# Editing a minibinder against a Carnobacterium helix-turn-helix protein

The target was a helix-turn-helix domain containing protein from Carnobacterium sp. AT7.

Target sequence: MTKKVLILEDARFIWDEEEVKTFVEMWNDNKSSTEIARVLNCKILDVALLVMDQAEKKKIQQRNRGIV

Starting binder sequence: SESIAERFVRAAEFFGGSPEKQAYAAGALIYRHLVSKEIRSVEEAKRLLREVARELGASDEVVEDVVELLESPEGFRELVRRALS

This is the structural model for those sequences.
């Protein structure tokens, strides 16, 4: 019997629509990932997950500063 | 239309920085889709990773590091950490 382990249990995968909108606005306003994490009260890991999700969905555009 | 490899190259580029950092981001993207079953096997994940990371311009050494992390239970978090470093 294979034992299963949950990883990333402290990562945030469910967001209010308003929080996602705030992320997109701050990304477009060239705010740092540290500042985005502070405003959304989340970890930088969570911001990275938002970037991956929203980039794949074409909801944000690449910016010169990248994720930092 | 955009292929899966093209999508991952495009999304990884959002992280900016060096080709190595972007390769770690690509690894995290692929890991996530392996877990969600959009990528149906580890072998396909490794094939996509090698294609994507080399397209991003990462060295073979970094590509093999990412491949090893794809097989690690803690690999997703480490890939993201390296992509953010």
């Amino acid at each position: 019997m294979t034992k299963k382990v949950l990883i990333l249990e402290d990562a945030r995968f469910i967001w209010d629509e308003e929080e996602v909108k705030t992320f997109v606005e701050m990304w477009n306003d060239n705010k740092s990932s540290t500042e985005i994490a502070r405003v959304l009260n989340c970890k930088i890991l969570d911001v990275a997950l938002l970037v991956m999700d929203q980039a794949e969905k074409k909801k944000i555009q690449q910016r010169n500063r990248g994720i930092v | 239309s955009e292929s899966i490899a093209e999508r991952f190259v495009r999304a990884a580029e959002f992280f900016g920085g060096s080709p190595e950092k972007q390769a770690y981001a690509a690894g995290a993207l692929i890991y996530r889709h392996l877990v969600s079953k959009e990528i149906r096997s580890v072998e396909e994940a490794k094939r996509l990773l090698r294609e994507v990371a080399r397209e991003l311009g990462a060295s073979d050494e970094v590509v093999e590091d990412v491949v090893e992390l794809l097989e690690s239970p803690e690999g997703f978090r480490e890939l993201v950490r390296r992509a953010l470093s």

All structures and binding outcomes here were predicted by a computer model, and none was measured.

Step 1. The binder bearing F14Y was predicted to engage the target far less tightly than its parent, the starting design. F14, on the binder's first helix, had nestled among target W27, A55, I60, Q61 and Q62 and shared a backbone hydrogen bond with target I67. Tyrosine adds only a hydroxyl, yet the model could no longer place the binder reliably, suggesting that this site had little tolerance for extra size or polarity. The edit was dropped.

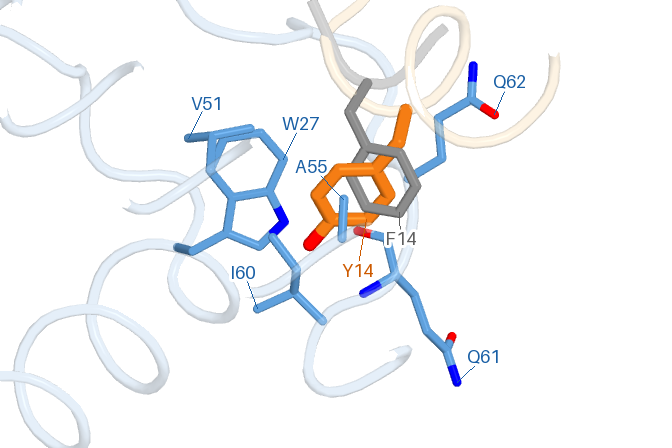
Binder edit F14Y near target W27, A55 and I60, with the old side chain in gray, the new one in orange and target residues in blue. Here and below, any dashes link polar atoms that lie close in one sampled model; some don't hold up in repeat predictions, and the text doesn't count them.

Step 2. With R10K, predicted binding weakened sharply. Binder R10, also on helix 1, had hydrogen-bonded to the backbone of target A55 and rested against target K58 despite their like charges. The lysine variant had no dependable bound arrangement. Because lysine keeps the charge, arginine's reach and broad hydrogen-bonding head were probably what mattered. The parent stayed.

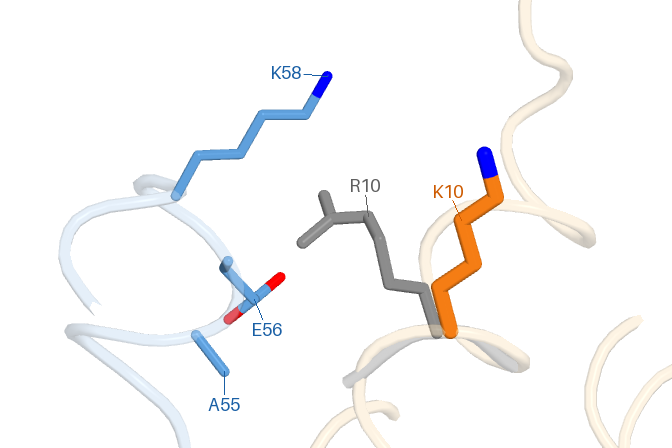
Binder edit R10K beside target A55, E56 and K58.

Step 3. The E13V+R32N form of the binder gripped the target much less tightly in the model. Binder E13 had made a hydrogen bond through its backbone to target Q62, while R32, on binder helix 2, had formed salt bridges with target D53 and E56. No clear complex emerged, so the damage could not be assigned to either edit. Both were discarded.

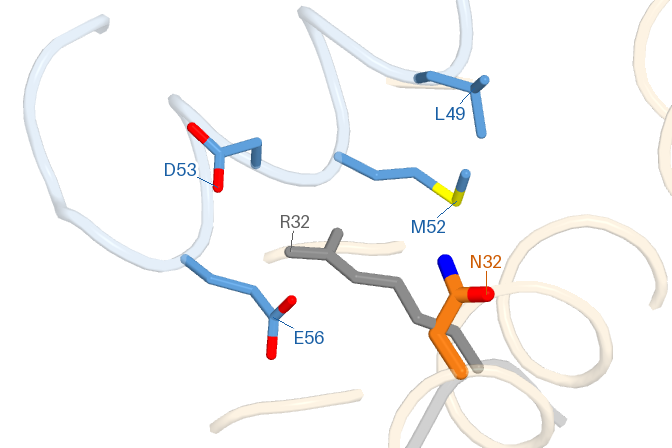
Binder edit R32N among target L49, M52, D53 and E56.

Step 4. Per the model, F14R+Q22R greatly lowered affinity for the target. The first edit put a flexible, charged side chain where the binder's aromatic ring had been. The second changed a helix 2 residue that had no consistent contact with the target. The variant's placement was uncertain, and losing the ring was the likelier cause, though this pair could not prove it. Neither edit was kept.

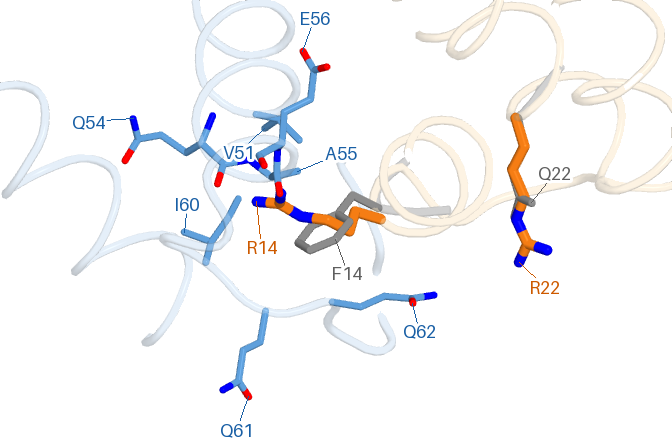
Binder edits F14R+Q22R with target V51, A55, I60 and Q62.

Step 5. Within the binder, the E13R change increased predicted affinity for the target. R13 only grazed target Q62, where E13 had made a backbone hydrogen bond, but binder R10 gained a hydrogen bond to the backbone of target E56. The benefit may have come from the charge reversal or a small shift of helix 1, since the new residue's own contacts did not explain it. This variant became the parent.

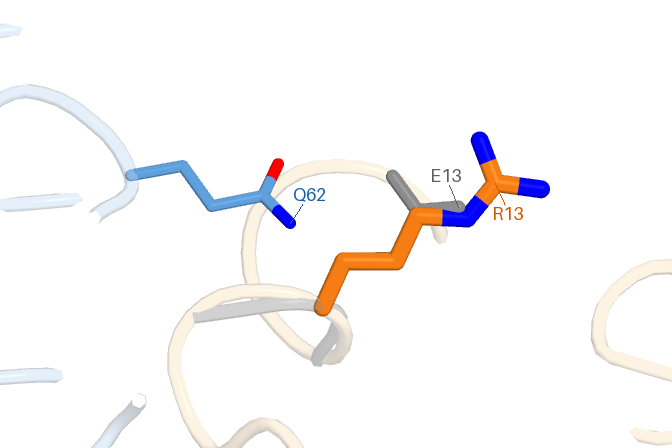
Binder edit E13R next to target Q62.

Step 6. The binder bearing R10K, now on the new parent, was computed to engage the target far less tightly. Binder R10 had been bonding to the backbones of both target A55 and E56, and with lysine the model again settled on no complex. The repeat strengthened the inference that positive charge alone was insufficient here. R10 was retained.

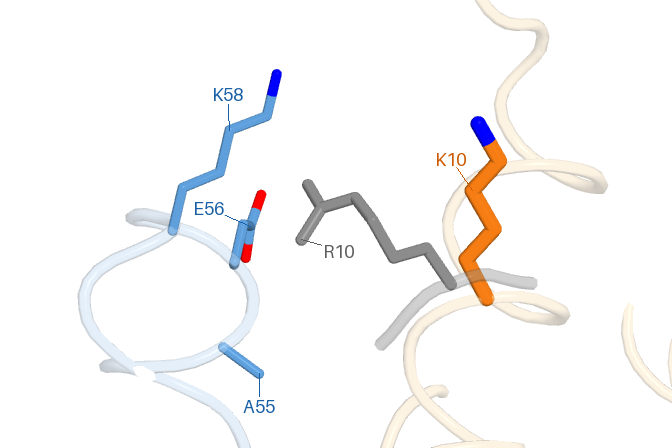
Binder edit R10K with target A55, E56 and K58.

Step 7. With F8M, modelled binding improved. Both the old phenylalanine and the new methionine, on binder helix 1, merely brushed target E56, so direct contacts offered no explanation. A slimmer, more flexible hydrophobic side chain may have helped the binder's own helices fit together. F8M joined E13R in the parent.

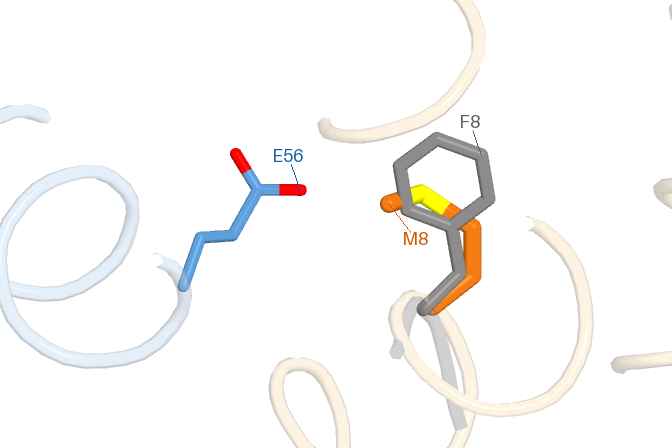
Binder edit F8M near target E56.

Step 8. The F14Y form of this parent was predicted to grip the target much less tightly. This time a complex could be inspected: binder Y14 kept the phenylalanine's contacts and added a hydrogen bond to the backbone of target I60. Elsewhere, binder L84 gained contact with target A48, while binder R7 and H33 stopped pressing against target E56. Accommodating the hydroxyl may have shifted the binder, a reminder that an extra hydrogen bond need not be a net gain. The edit was rejected.

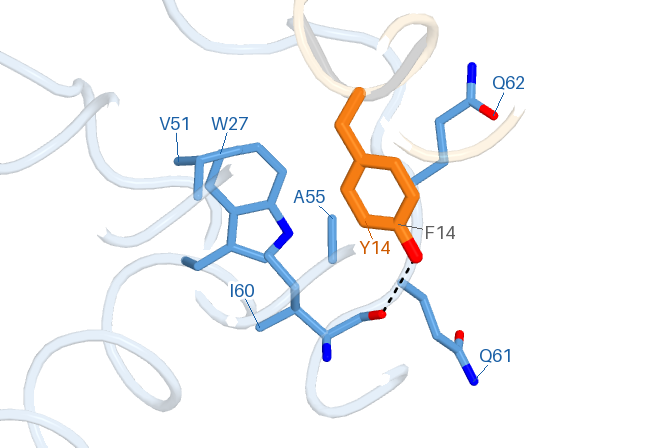
Binder edit F14Y among target W27, A55, I60, Q61 and Q62.

Step 9. Per the model, R7L+F14N cut affinity for the target steeply. R7, on binder helix 1, had lain against target E56 and formed a salt bridge with it, which leucine cannot do. Asparagine replaced the ring of binder F14 with a small polar group. The binder no longer docked convincingly, which fitted the earlier results at position 14 but left the effect of R7L unknown. The parent was unchanged.

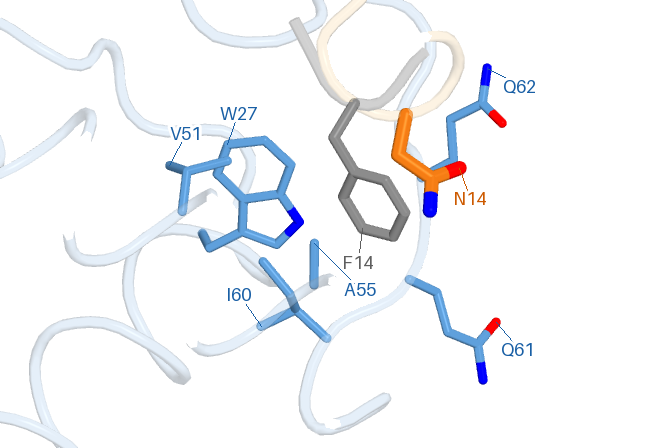
Binder edit F14N facing target W27, A55 and I60.

Step 10. Within the binder, the M8H+R77N change greatly decreased expected affinity. R77, on binder helix 5, had leaned on target L8 and formed a salt bridge with target D10, whereas the shorter, neutral N77 only skimmed target L8 and L45. Binder H8 made no lasting target contact, and binder R7, R10 and H33 each lost an interaction with target E56. Either the missing salt bridge or a disturbance of helix 1 could have been responsible. Both edits were dropped.

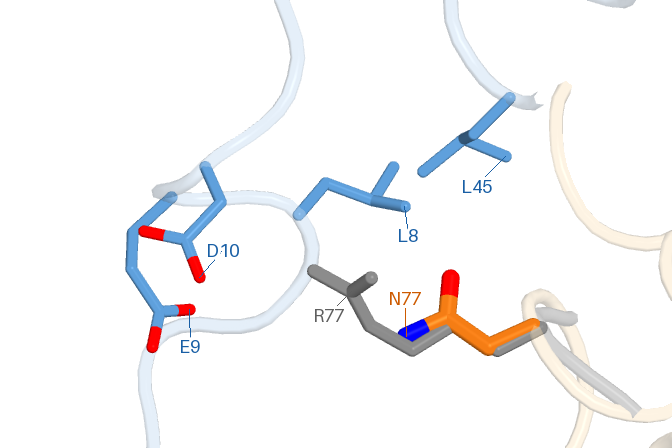
Binder edit R77N beside target L8, D10 and L45.

Step 11. The binder bearing F14L+H33Y was predicted to engage the target far less tightly than the parent. Leucine kept binder position 14 hydrophobic but lacked the flat ring that had met target W27 and its neighbours. H33, on binder helix 2, had both touched and hydrogen-bonded to target E56. With no trustworthy structure for the variant, the two effects could not be separated, and the pair was set aside.

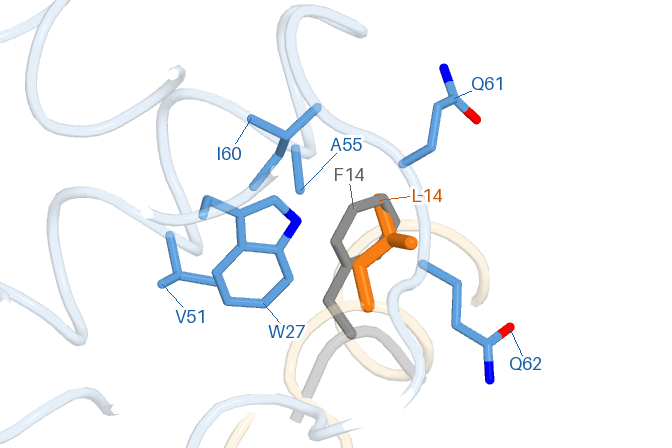
Binder edit F14L near target W27, V51, A55 and I60.

Step 12. With H33Y alone, computed binding weakened severely, and the binder again lacked a well-defined position. The larger tyrosine probably could not reproduce histidine's fit and hydrogen bond against target E56. Since this edit was enough to cause a large loss, the preceding step said little about F14L itself. H33 stayed in the parent.

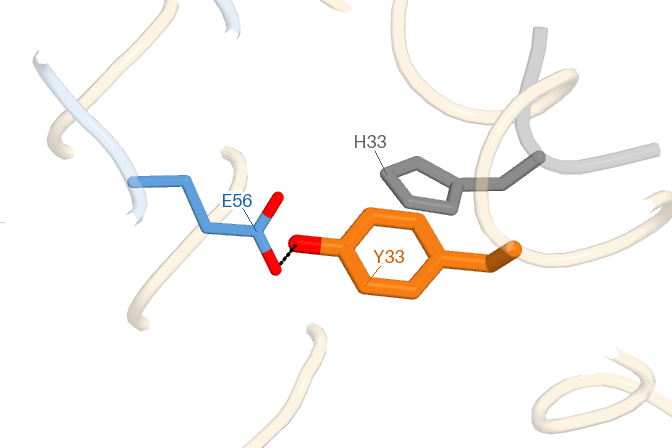
Binder edit H33Y next to target E56.

Step 13. The A11V+L84V form of the binder gripped the target more tightly in the model. On binder helix 1, A11 had scarcely reached target A55 and E56, whereas V11 sat against both. On helix 5, V84 preserved leucine's contacts with target I44 and I67. Target E56 lost its backbone hydrogen bond from binder R10 and its contact with binder L29, and the like-charged binder E38 drew near it. Filling a gap at position 11 was a plausible source of the gain, but neither edit was tested alone. Both were carried forward.

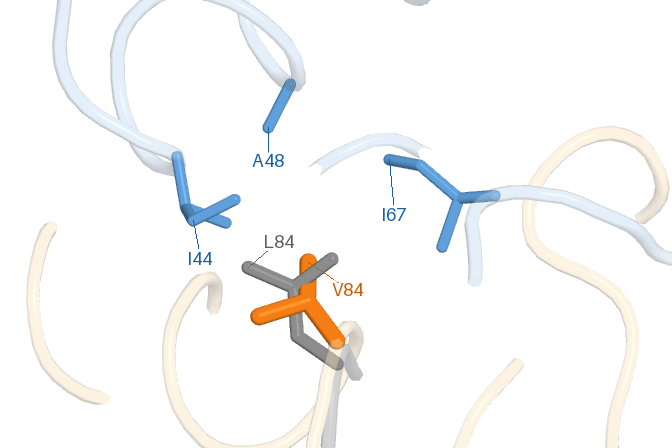
Binder edit L84V among target I44, A48 and I67.

Step 14. Per the model, R32L boosted affinity for the target. The binder gave up a salt bridge to target E56 for a leucine in light contact with target L8, L49 and M52. Meanwhile, binder V11 reached target M52, and binder V35 and P73 both settled against target I7. Removing a long, charged side chain seemed to let these hydrophobic surfaces close together. R32L entered the parent.

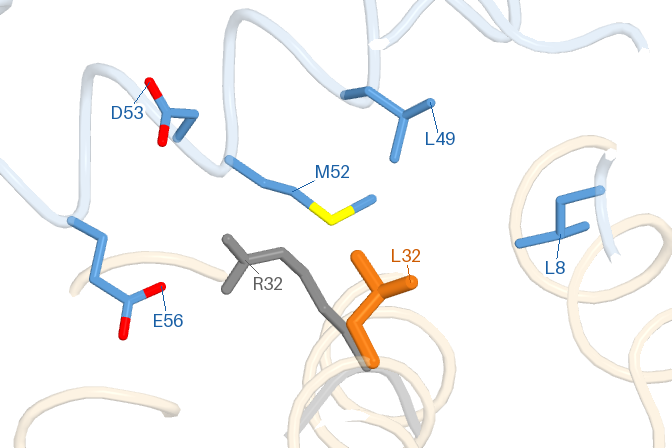
Binder edit R32L with target L8, L49, M52 and E56.

Step 15. Within the binder, the L29F+Y31A change on helix 2 sharply decreased predicted affinity. F29 kept leucine's contact with target M52 and added one with target E56, while A31 lost tyrosine's faint touch on target I7. Binder P73 also came away from target I7 and L8. The bulkier F29 may have wedged the surfaces apart, or removing Y31 may have loosened the binder's fold. Neither edit was adopted.

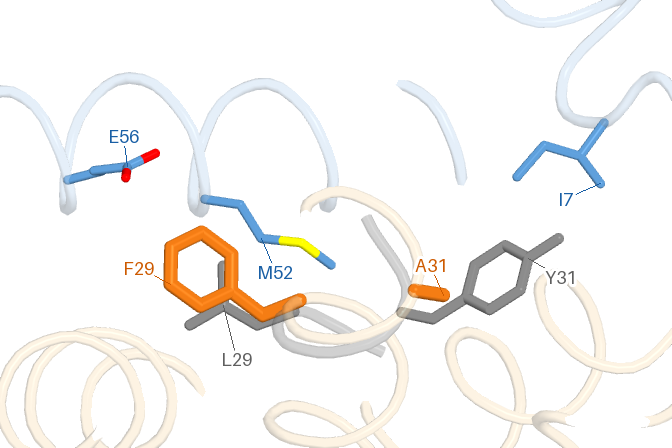
Binder edits L29F+Y31A near target I7, M52 and E56.

Step 16. The binder bearing R7Q was expected to engage the target about as tightly as the parent. Q7 still lay against target E56 but made no salt bridge. Binder H33 lost its hydrogen bond to that glutamate, and binder E38 was no longer close to it, so reduced repulsion may have offset the lost attractions. The parent kept R7.

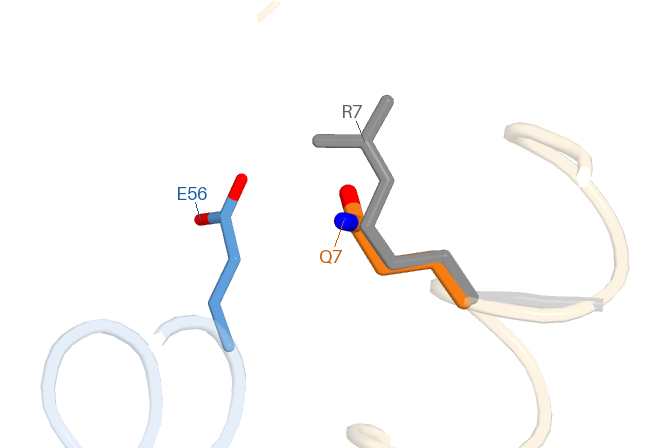
Binder edit R7Q beside target E56.

The best design was the one from step 14, carrying F8M+A11V+E13R+R32L+L84V. It had a confidently modelled interface and was predicted to bind far better than the starting design.

Final binder sequence: SESIAERMVRVARFFGGSPEKQAYAAGALIYLHLVSKEIRSVEEAKRLLREVARELGASDEVVEDVVELLESPEGFRELVRRAVS

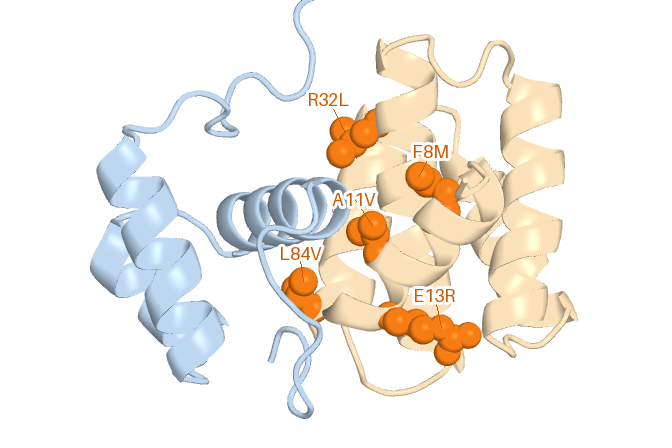
The final complex, with the target in pale blue, the binder in pale orange and side chains that differ from the start as orange spheres.

The predictions favored a largely hydrophobic interface with a few precisely placed polar groups. On binder helix 1, that meant phenylalanine at 14 against target W27, A55 and I60, and arginine at 10 to reach the backbone of target A55. Binder F15, never edited, covered target A48, V51, M52 and I67. Methionine at 8 and arginine at 13 helped for less obvious reasons, and valines at 11 and 84 helped as a pair.

On binder helix 2, the model preferred histidine at 33 facing target E56, and leucine over arginine at 32, with binder L29 and V35 meeting target M52 and I7. Helix 5 laid P73, F76, V80 and V84 across the nonpolar target residues I7, L8, I44, L45 and I67, while binder R77 paired with target D10.

The clearest binder edits to avoid, by these predictions, were the seemingly conservative F14Y, R10K and H33Y. Other replacements at position 14, along with R77N, L29F and Y31A, fared poorly but were tested only in pairs. Salt bridges from binder positions 7 and 32 to target E56 appeared dispensable, and the predictions favored a close nonpolar fit around target I7 and M52 over keeping the one at 32.